Q: An exposed phenylalanine, flanked by an aspartate and a glycine in a loop, marks this site on the chaperone FimC from the Klebsiella/Raoultella group. How does a 78-residue minibinder meet it?

The target sequence is: MHGDPESAWQQLKFKQAAHRLTVHNPTPYFVSFFTVAVGGKEITEPGMVGPFADKTWPAEGSGTVKWRAINDFGGITDYAQQ

The starting binder is: MSEREELLPLFNSLFAELLRQGGTDPRENARRVLRALSRYVERNGGSEELRELLDRLREHVESGENPYRNLRRALAAD

A model of the two together, with the target as the first chain:
């Protein structure tokens, strides 16, 4: 993959509101999630976020957002957090 | 969203499920997802173009160096 898809999952920006979590992907790459959790509570089937796009989930937790992505080779990344 | 872009969320969900089940081989995971996508199209209908794309992807999954990336890119309608 030309460009930096391995850093795209690290560049995501999350915003929390009551019962909602929104992610913004500032990169030109799709990011596929393996896990997304807010305050230790996992989001069911987090899916993916497209290039330069936002995605919003119902989310019951609050606090630290932790996530893992599916990397460019079909494996699972380390955790990132905000 | 194009017909193959509509398959992208399904591809992603199926691939993630194989990872949750402990599948560690990206080629075998991609092979299994392609079979599932083909069955989905057979049951729900799809254009000849989509069927031909899935056939080409089956060939690439056996010989390509990065089957996950190739499949994902093809479905993202590049």
């Amino acid at each position: 993959m030309h460009g930096d898809p391995e850093s795209a999952w690290q560049q995501l920006k999350f915003k929390q509101a009551a019962h909602r979590l929104t992610v913004h992907n500032p990169t030109p790459y799709f990011v596929s999630f393996f896990t997304v959790a807010v305050g230790g509570k996992e989001i069911t089937e987090p899916g993916m976020v497209g290039p330069f796009a936002d995605k919003t989930w119902p989310a019951e937790g609050s606090g630290t957002v932790k996530w893992r992505a599916i990397n460019d080779f079909g494996g699972i990344t380390d955790y990132a957090q905000q | 969203m194009s017909e193959r872009e509509e398959l992208l969320p399904l591809f992603n969900s199926l691939f993630a499920e194989l990872l949750r089940q402990g599948g560690t081989d990206p080629r075998e995971n991609a092979r299994r997802v392609l079979r599932a996508l083909s069955r989905y199209v057979e049951r729900n209908g799809g254009s000849e173009e989509l069927r031909e794309l899935l056939d080409r992807l089956r060939e690439h999954v056996e010989s390509g160096e990065n089957p996950y990336r190739n499949l994902r890119r093809a479905l993202a309608a590049d």

A: All structures and binding outcomes here come from computation, not measurement. That residue is the target's Phe73, and the binder meets its loop with Pro26, Asn66, Tyr68, Arg69 and Arg72. Binder helix 1 lies across the target's hydrophobic Phe30, Met48, Phe34, Ile70 and Ile76.

Q: What does Glu3Pro/Val41Leu/Pro67Ile do to the binder?

A: It is predicted to leave binding about the same. Positions 3 and 41 make no lasting target contact, and Ile67 only grazes target Asp72. A hydrogen bond to that aspartate's backbone passes from binder Asn66 to Tyr68, perhaps an even trade. The parent sequence, meaning the best design so far, stays unchanged.

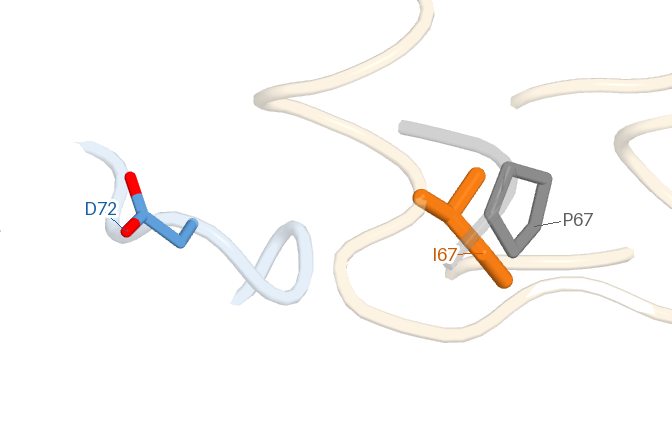
Pro67Ile beside target Asp72, with the old side chain gray, the new one orange and the target blue. The close-ups each come from a single predicted structure, whose polar contacts are dashed; the text follows the consensus of the predictions, so the two can differ.

Q: And Asn12Ser/Phe15Tyr/Asn66Ser?

A: This mutant is predicted to impair binding greatly. Tyr15 adds a hydrogen bond to target Gly74, but Ser12 loses the one to target Ser32, and Ser66 lets go of target Asp72 and Phe73. Binder Arg69 also loses its salt bridge. Serine may be too short to replace these asparagines.

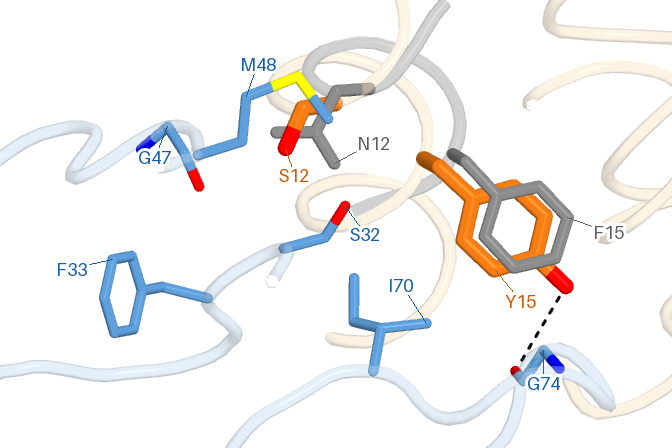
Asn12Ser and Phe15Tyr with target Ser32, Met48, Ile70 and Gly74.

Q: What about Phe15Asn/Leu19Val/Arg69Gln/Arg73Phe?

A: Severely impaired binding is predicted, with no reliable placement on the target. In the parent sequence, Phe15 and Leu19 cover target Ile70 while Arg69 pairs with target Asp72, so lost hydrophobic bulk and charge are plausible causes.

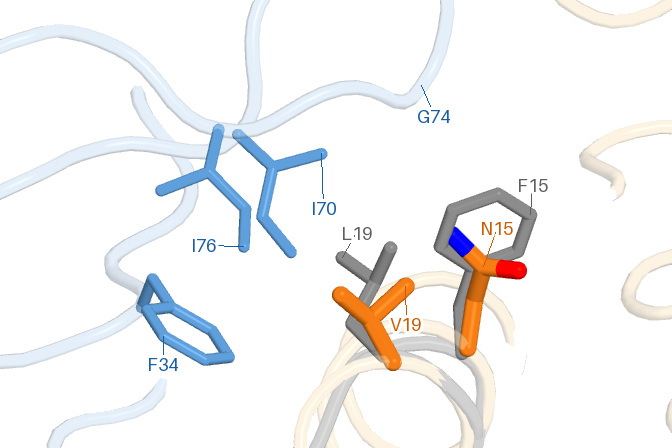
Leu19Val and Phe15Asn, overlaid on the parent's pose, near target Phe34, Ile70, Gly74 and Ile76.

Q: How does Leu8Phe/Asn12Tyr/Tyr68Ser fare?

A: It is predicted to impair binding sharply, and its position is uncertain. Binder Tyr68 normally rests against target Ile70, Asp72, Phe73 and Gly74, a surface serine probably cannot cover. Tyrosine may also crowd the space Asn12 occupies.

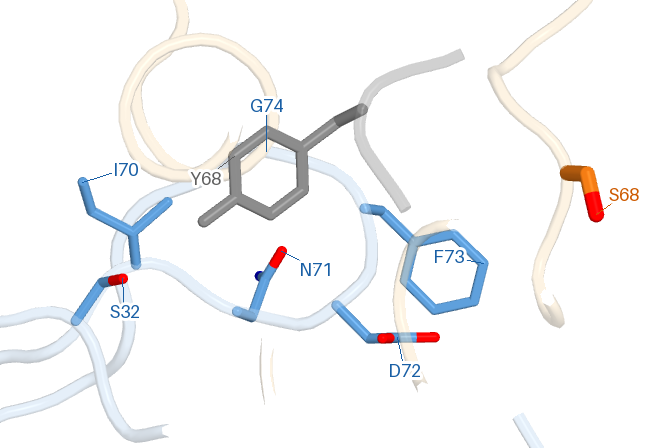
Tyr68Ser, overlaid on the parent's pose, against target Ile70 through Gly74.

Q: What happens with Leu8Phe/Phe15Ala/Arg20Leu?

A: These helix 1 mutations are predicted to impair binding heavily. No dependable complex emerges, but alanine removes the ring that meets target Ile70 and Gly74, and leucine shortens the side chain lying on target Phe34. Either could contribute.

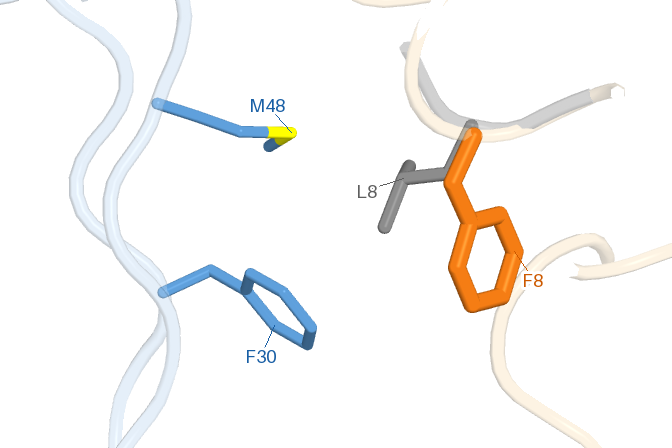
Leu8Phe, overlaid on the parent's pose, beside target Phe30 and Met48.

Q: And Leu8Phe/Ser13Arg/Ala16Val/Leu75Phe?

A: This combination is predicted to improve binding, and it becomes the parent sequence. Phe8 keeps leucine's partners, target Phe30 and Met48, both good neighbors for an aromatic ring. Arg13 brushes target Glu45, Val16 lightly meets target Phe33, Phe34 and Ile70, and Phe75 makes no stable contact.

Binder Arg20 gains a hydrogen bond to the target's Phe34 backbone and Arg72 gains one to target Ser32, though Phe15 slips off target Ile70. The fit may be closer overall, but no single mutation can take the credit.

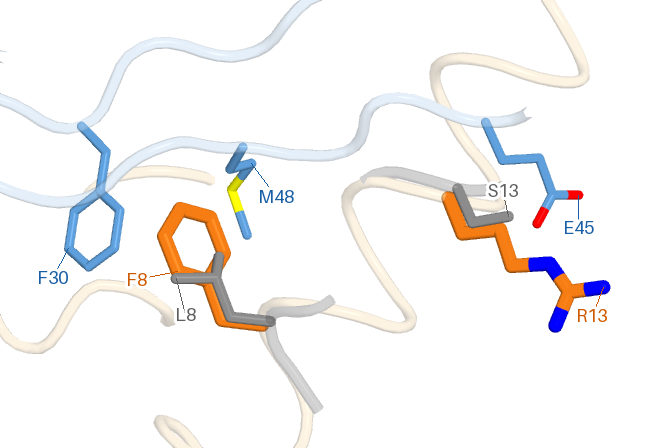
Leu8Phe and Ser13Arg with target Phe30, Glu45 and Met48.

Q: What comes of Phe15Leu/Asn66Met/Arg69Asp/Arg72Trp?

A: It is predicted to impair binding drastically, leaving no trustworthy arrangement. Asp69 puts a negative charge where arginine pairs with target Asp72, which likely causes repulsion. Met66 and Trp72 also replace side chains that hydrogen-bond to the target.

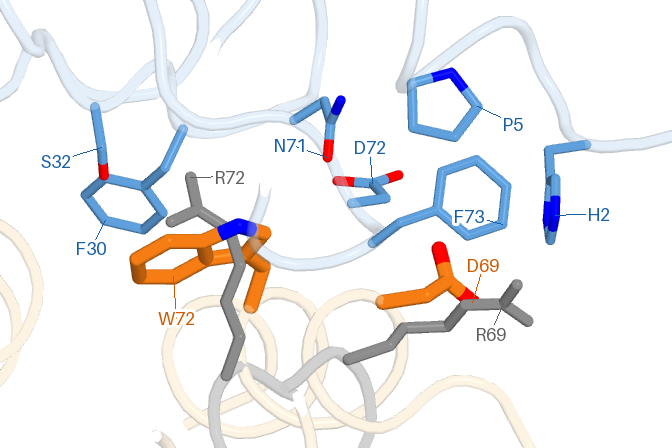
Arg72Trp and Arg69Asp near target Phe30, Ser32 and Asp72.

Q: How about Phe8Leu/Arg13Leu/Tyr68Phe/Arg72Lys?

A: Predicted binding is strongly impaired. Leu8 keeps the same partners, Leu13 leans on target Glu45, and Phe68 loses target Phe73 while gaining Asn71. Lys72 forms a salt bridge with target Asp72 in place of arginine's hydrogen bonds to target Phe30 and Ser32. Lysine's single amino group may substitute poorly for arginine's broad guanidinium.

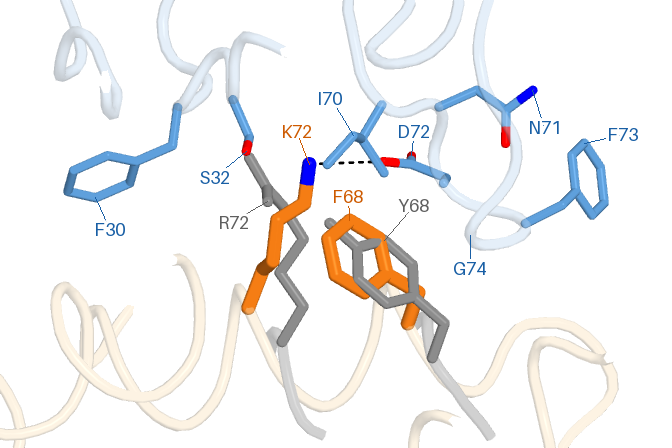
Tyr68Phe and Arg72Lys with target Phe30, Ser32, Asp72 and Phe73.

Q: What does Pro9Ala/Leu34Ile/His60Leu do?

A: The mutant is predicted to improve binding and is carried forward as the parent sequence. The contacts do not explain why: Ala9, like proline, only skims target Met48, and positions 34 and 60 have no persistent target partner. Removing proline might steady helix 1, but that mutation is not tested alone.

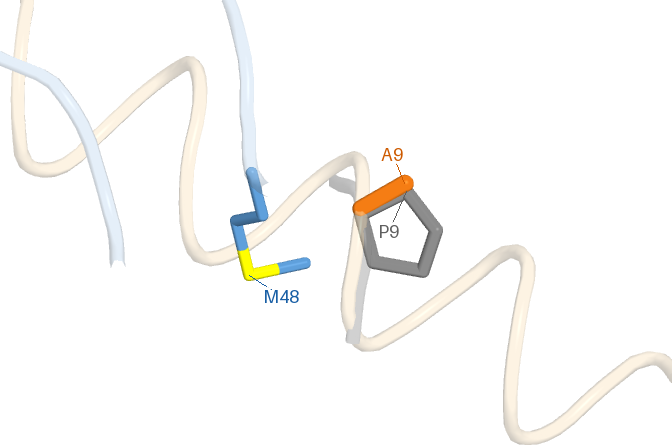
Pro9Ala beside target Met48.

Q: And Asn12Gln/Val16Ile/Leu19Met/Tyr68Trp?

A: Together they are predicted to impair binding greatly, and the binder finds no convincing position. Each mutation keeps the general chemistry but adds length or bulk. Val16, Leu19 and Tyr68 already converge on target Ile70, so room may be limited.

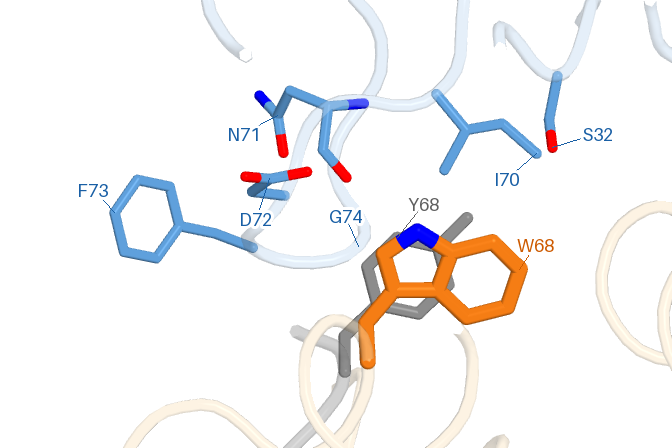
Tyr68Trp near target Ser32 and Ile70 through Gly74.

Q: What is the result for Asn12Asp/Phe15Tyr/Asn66Pro?

A: A large impairment of binding is predicted. Asp12 retains its contacts and Tyr15 bonds to the target's Gly74 backbone, but Pro66 cannot donate asparagine's hydrogen bond to target Asp72. Binder Leu19 leaves target Ile70, and Arg72 releases target Phe30 and Ser32. New backbone bonds apparently fail to compensate.

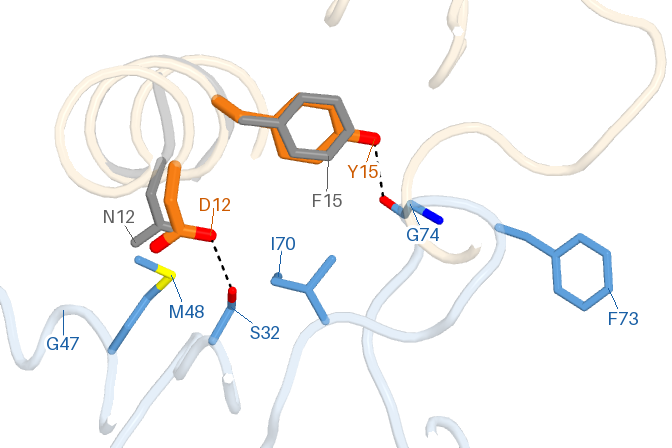
Asn12Asp and Phe15Tyr with target Ser32, Met48 and Gly74.

Q: How does Arg13Val/Leu19Met/Arg20Met compare?

A: It is predicted to impair binding severely. Val13 remains marginal at target Glu45. Met19 trades target Phe34 for Gly75, while Met20 still touches that phenylalanine but loses the hydrogen bond to its backbone. A looser hold on target Phe34 is a reasonable explanation.

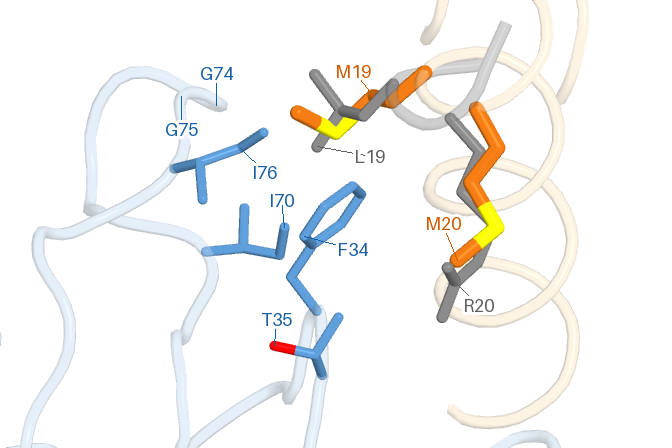
Leu19Met and Arg20Met with target Phe34, Ile70, Gly75 and Ile76.

Q: What about Phe8Tyr/Phe15Val/Arg69Tyr/Arg72Lys?

A: Binding is predicted to be greatly impaired. Tyr8 gains a hydrogen bond to target Ser32, but Val15 shifts from target Gly74 to Ile70. Tyr69 gives up the salt bridge to target Asp72, which Lys72 takes over without keeping arginine's hydrogen bonds. Pairing that charge seems insufficient by itself.

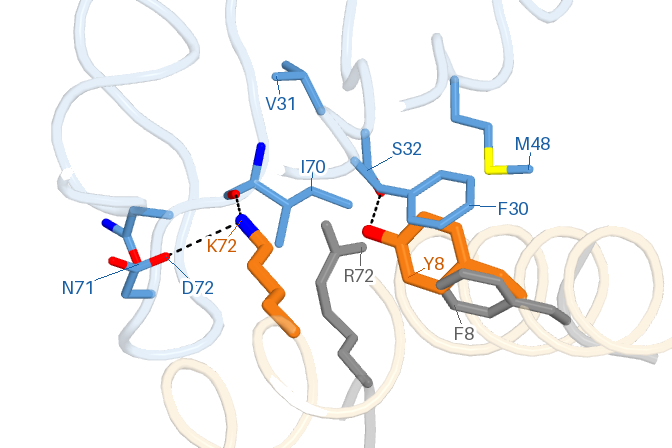
Arg72Lys and Phe8Tyr with target Phe30, Ser32, Met48 and Asp72.

Q: And Ala9Leu/Arg13Gln/Asn66Leu/Arg69Lys?

A: This set is predicted to impair binding sharply. Positions 9 and 13 stay peripheral, and Lys69 preserves the salt bridge. However, Leu66 loses the bond to the target's Asp72 backbone, Tyr68 leaves target Phe73, and Arg72 loses target Ser32. Asn66 may help align its neighbors in helix 4.

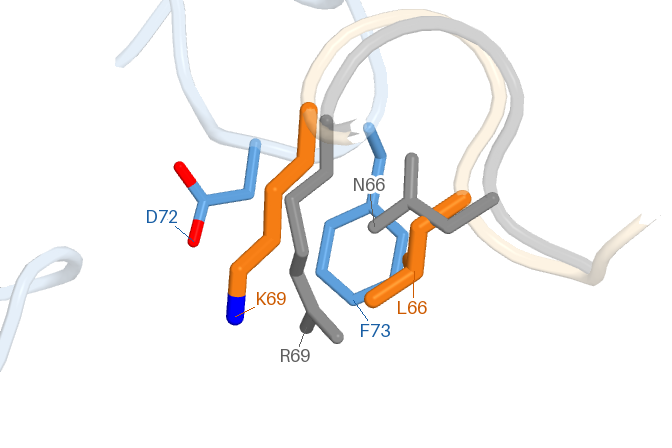
Arg69Lys and Asn66Leu beside target Asp72 and Phe73.

Q: What happens with Phe15Ile/Arg20Tyr/Asn66Gly/Arg69Leu?

A: The prediction is heavily impaired binding. Ile15 loses steady contact, Tyr20 and Gly66 drop their hydrogen bonds to the target backbone, and Leu69 cannot pair with target Asp72's charge. New helix 4 contacts with target Pro5, Tyr29 and Phe30 seem not to offset these losses.

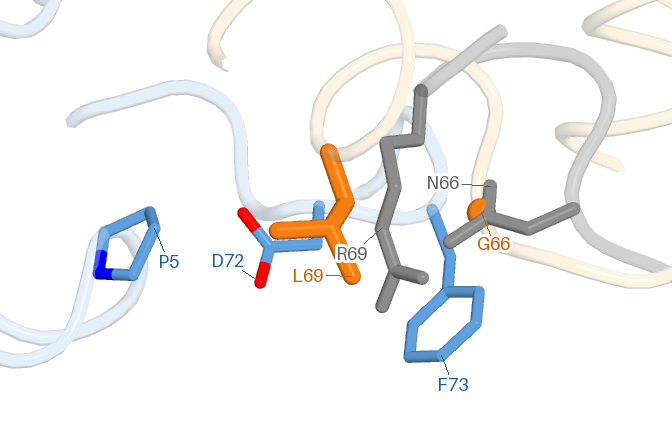
Arg69Leu and Asn66Gly with target Pro5, Asp72 and Phe73.

Q: How does Asn12Ser/Val16Phe/Asn66Asp/Tyr68Trp fare?

A: It is predicted to impair binding greatly, with no reliable complex to inspect. Phe16 and Trp68 could crowd target Ile70, Ser12 may fall short of target Ser32, and Asp66 brings a like charge toward target Asp72.

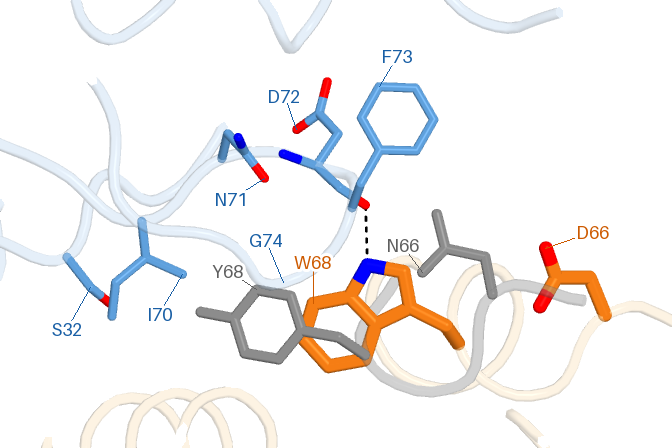
Tyr68Trp and Asn66Asp near target Ile70, Asp72 and Phe73.

Q: Which design is best overall?

A: The one combining Leu8Phe/Ser13Arg/Ala16Val/Leu75Phe with Pro9Ala/Leu34Ile/His60Leu, which is predicted to bind far better than the start.

Its sequence is: MSEREELFALFNRLFVELLRQGGTDPRENARRVIRALSRYVERNGGSEELRELLDRLRELVESGENPYRNLRRAFAAD

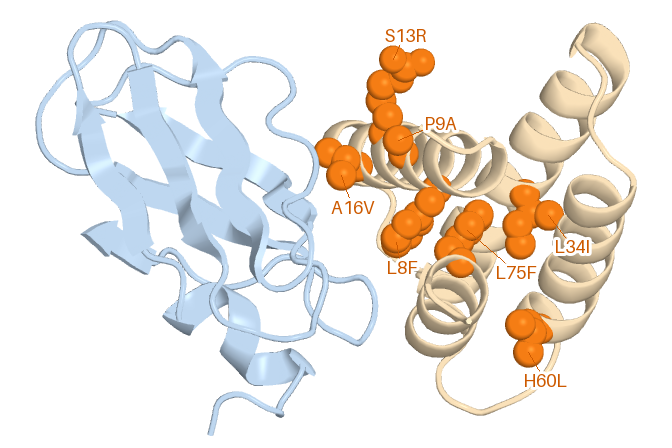
The final complex, with the target pale blue, the binder pale orange and side chains that differ from the start as orange spheres.

Q: What does this target want from a binder?

A: The mutations come in groups, so individual preferences are inferences. On helix 1, the predictions favor a closely fitted hydrophobic face: Phe8 on target Phe30 and Met48, Phe15 over target Gly74, and the modestly sized Val16 and Leu19 on target Phe34 and Ile70. Binder Pro26 and the aromatic Tyr68 cover the target's Phe73 loop.

They also favor polar groups with the proper reach: Asn12 to target Ser32, Arg20 to the target's Phe34 backbone, Asn66 and Arg69 to target Asp72, and Arg72 to target Phe30 and Ser32. Every mutant replacing binder position 12, 15, 19, 20, 66, 68, 69 or 72 fares far worse, even when the swaps look conservative. The predictions thus favor keeping that core and adjusting its edges, while avoiding lost aromatic rings, much extra bulk around target Ile70 and negative charge near target Asp72.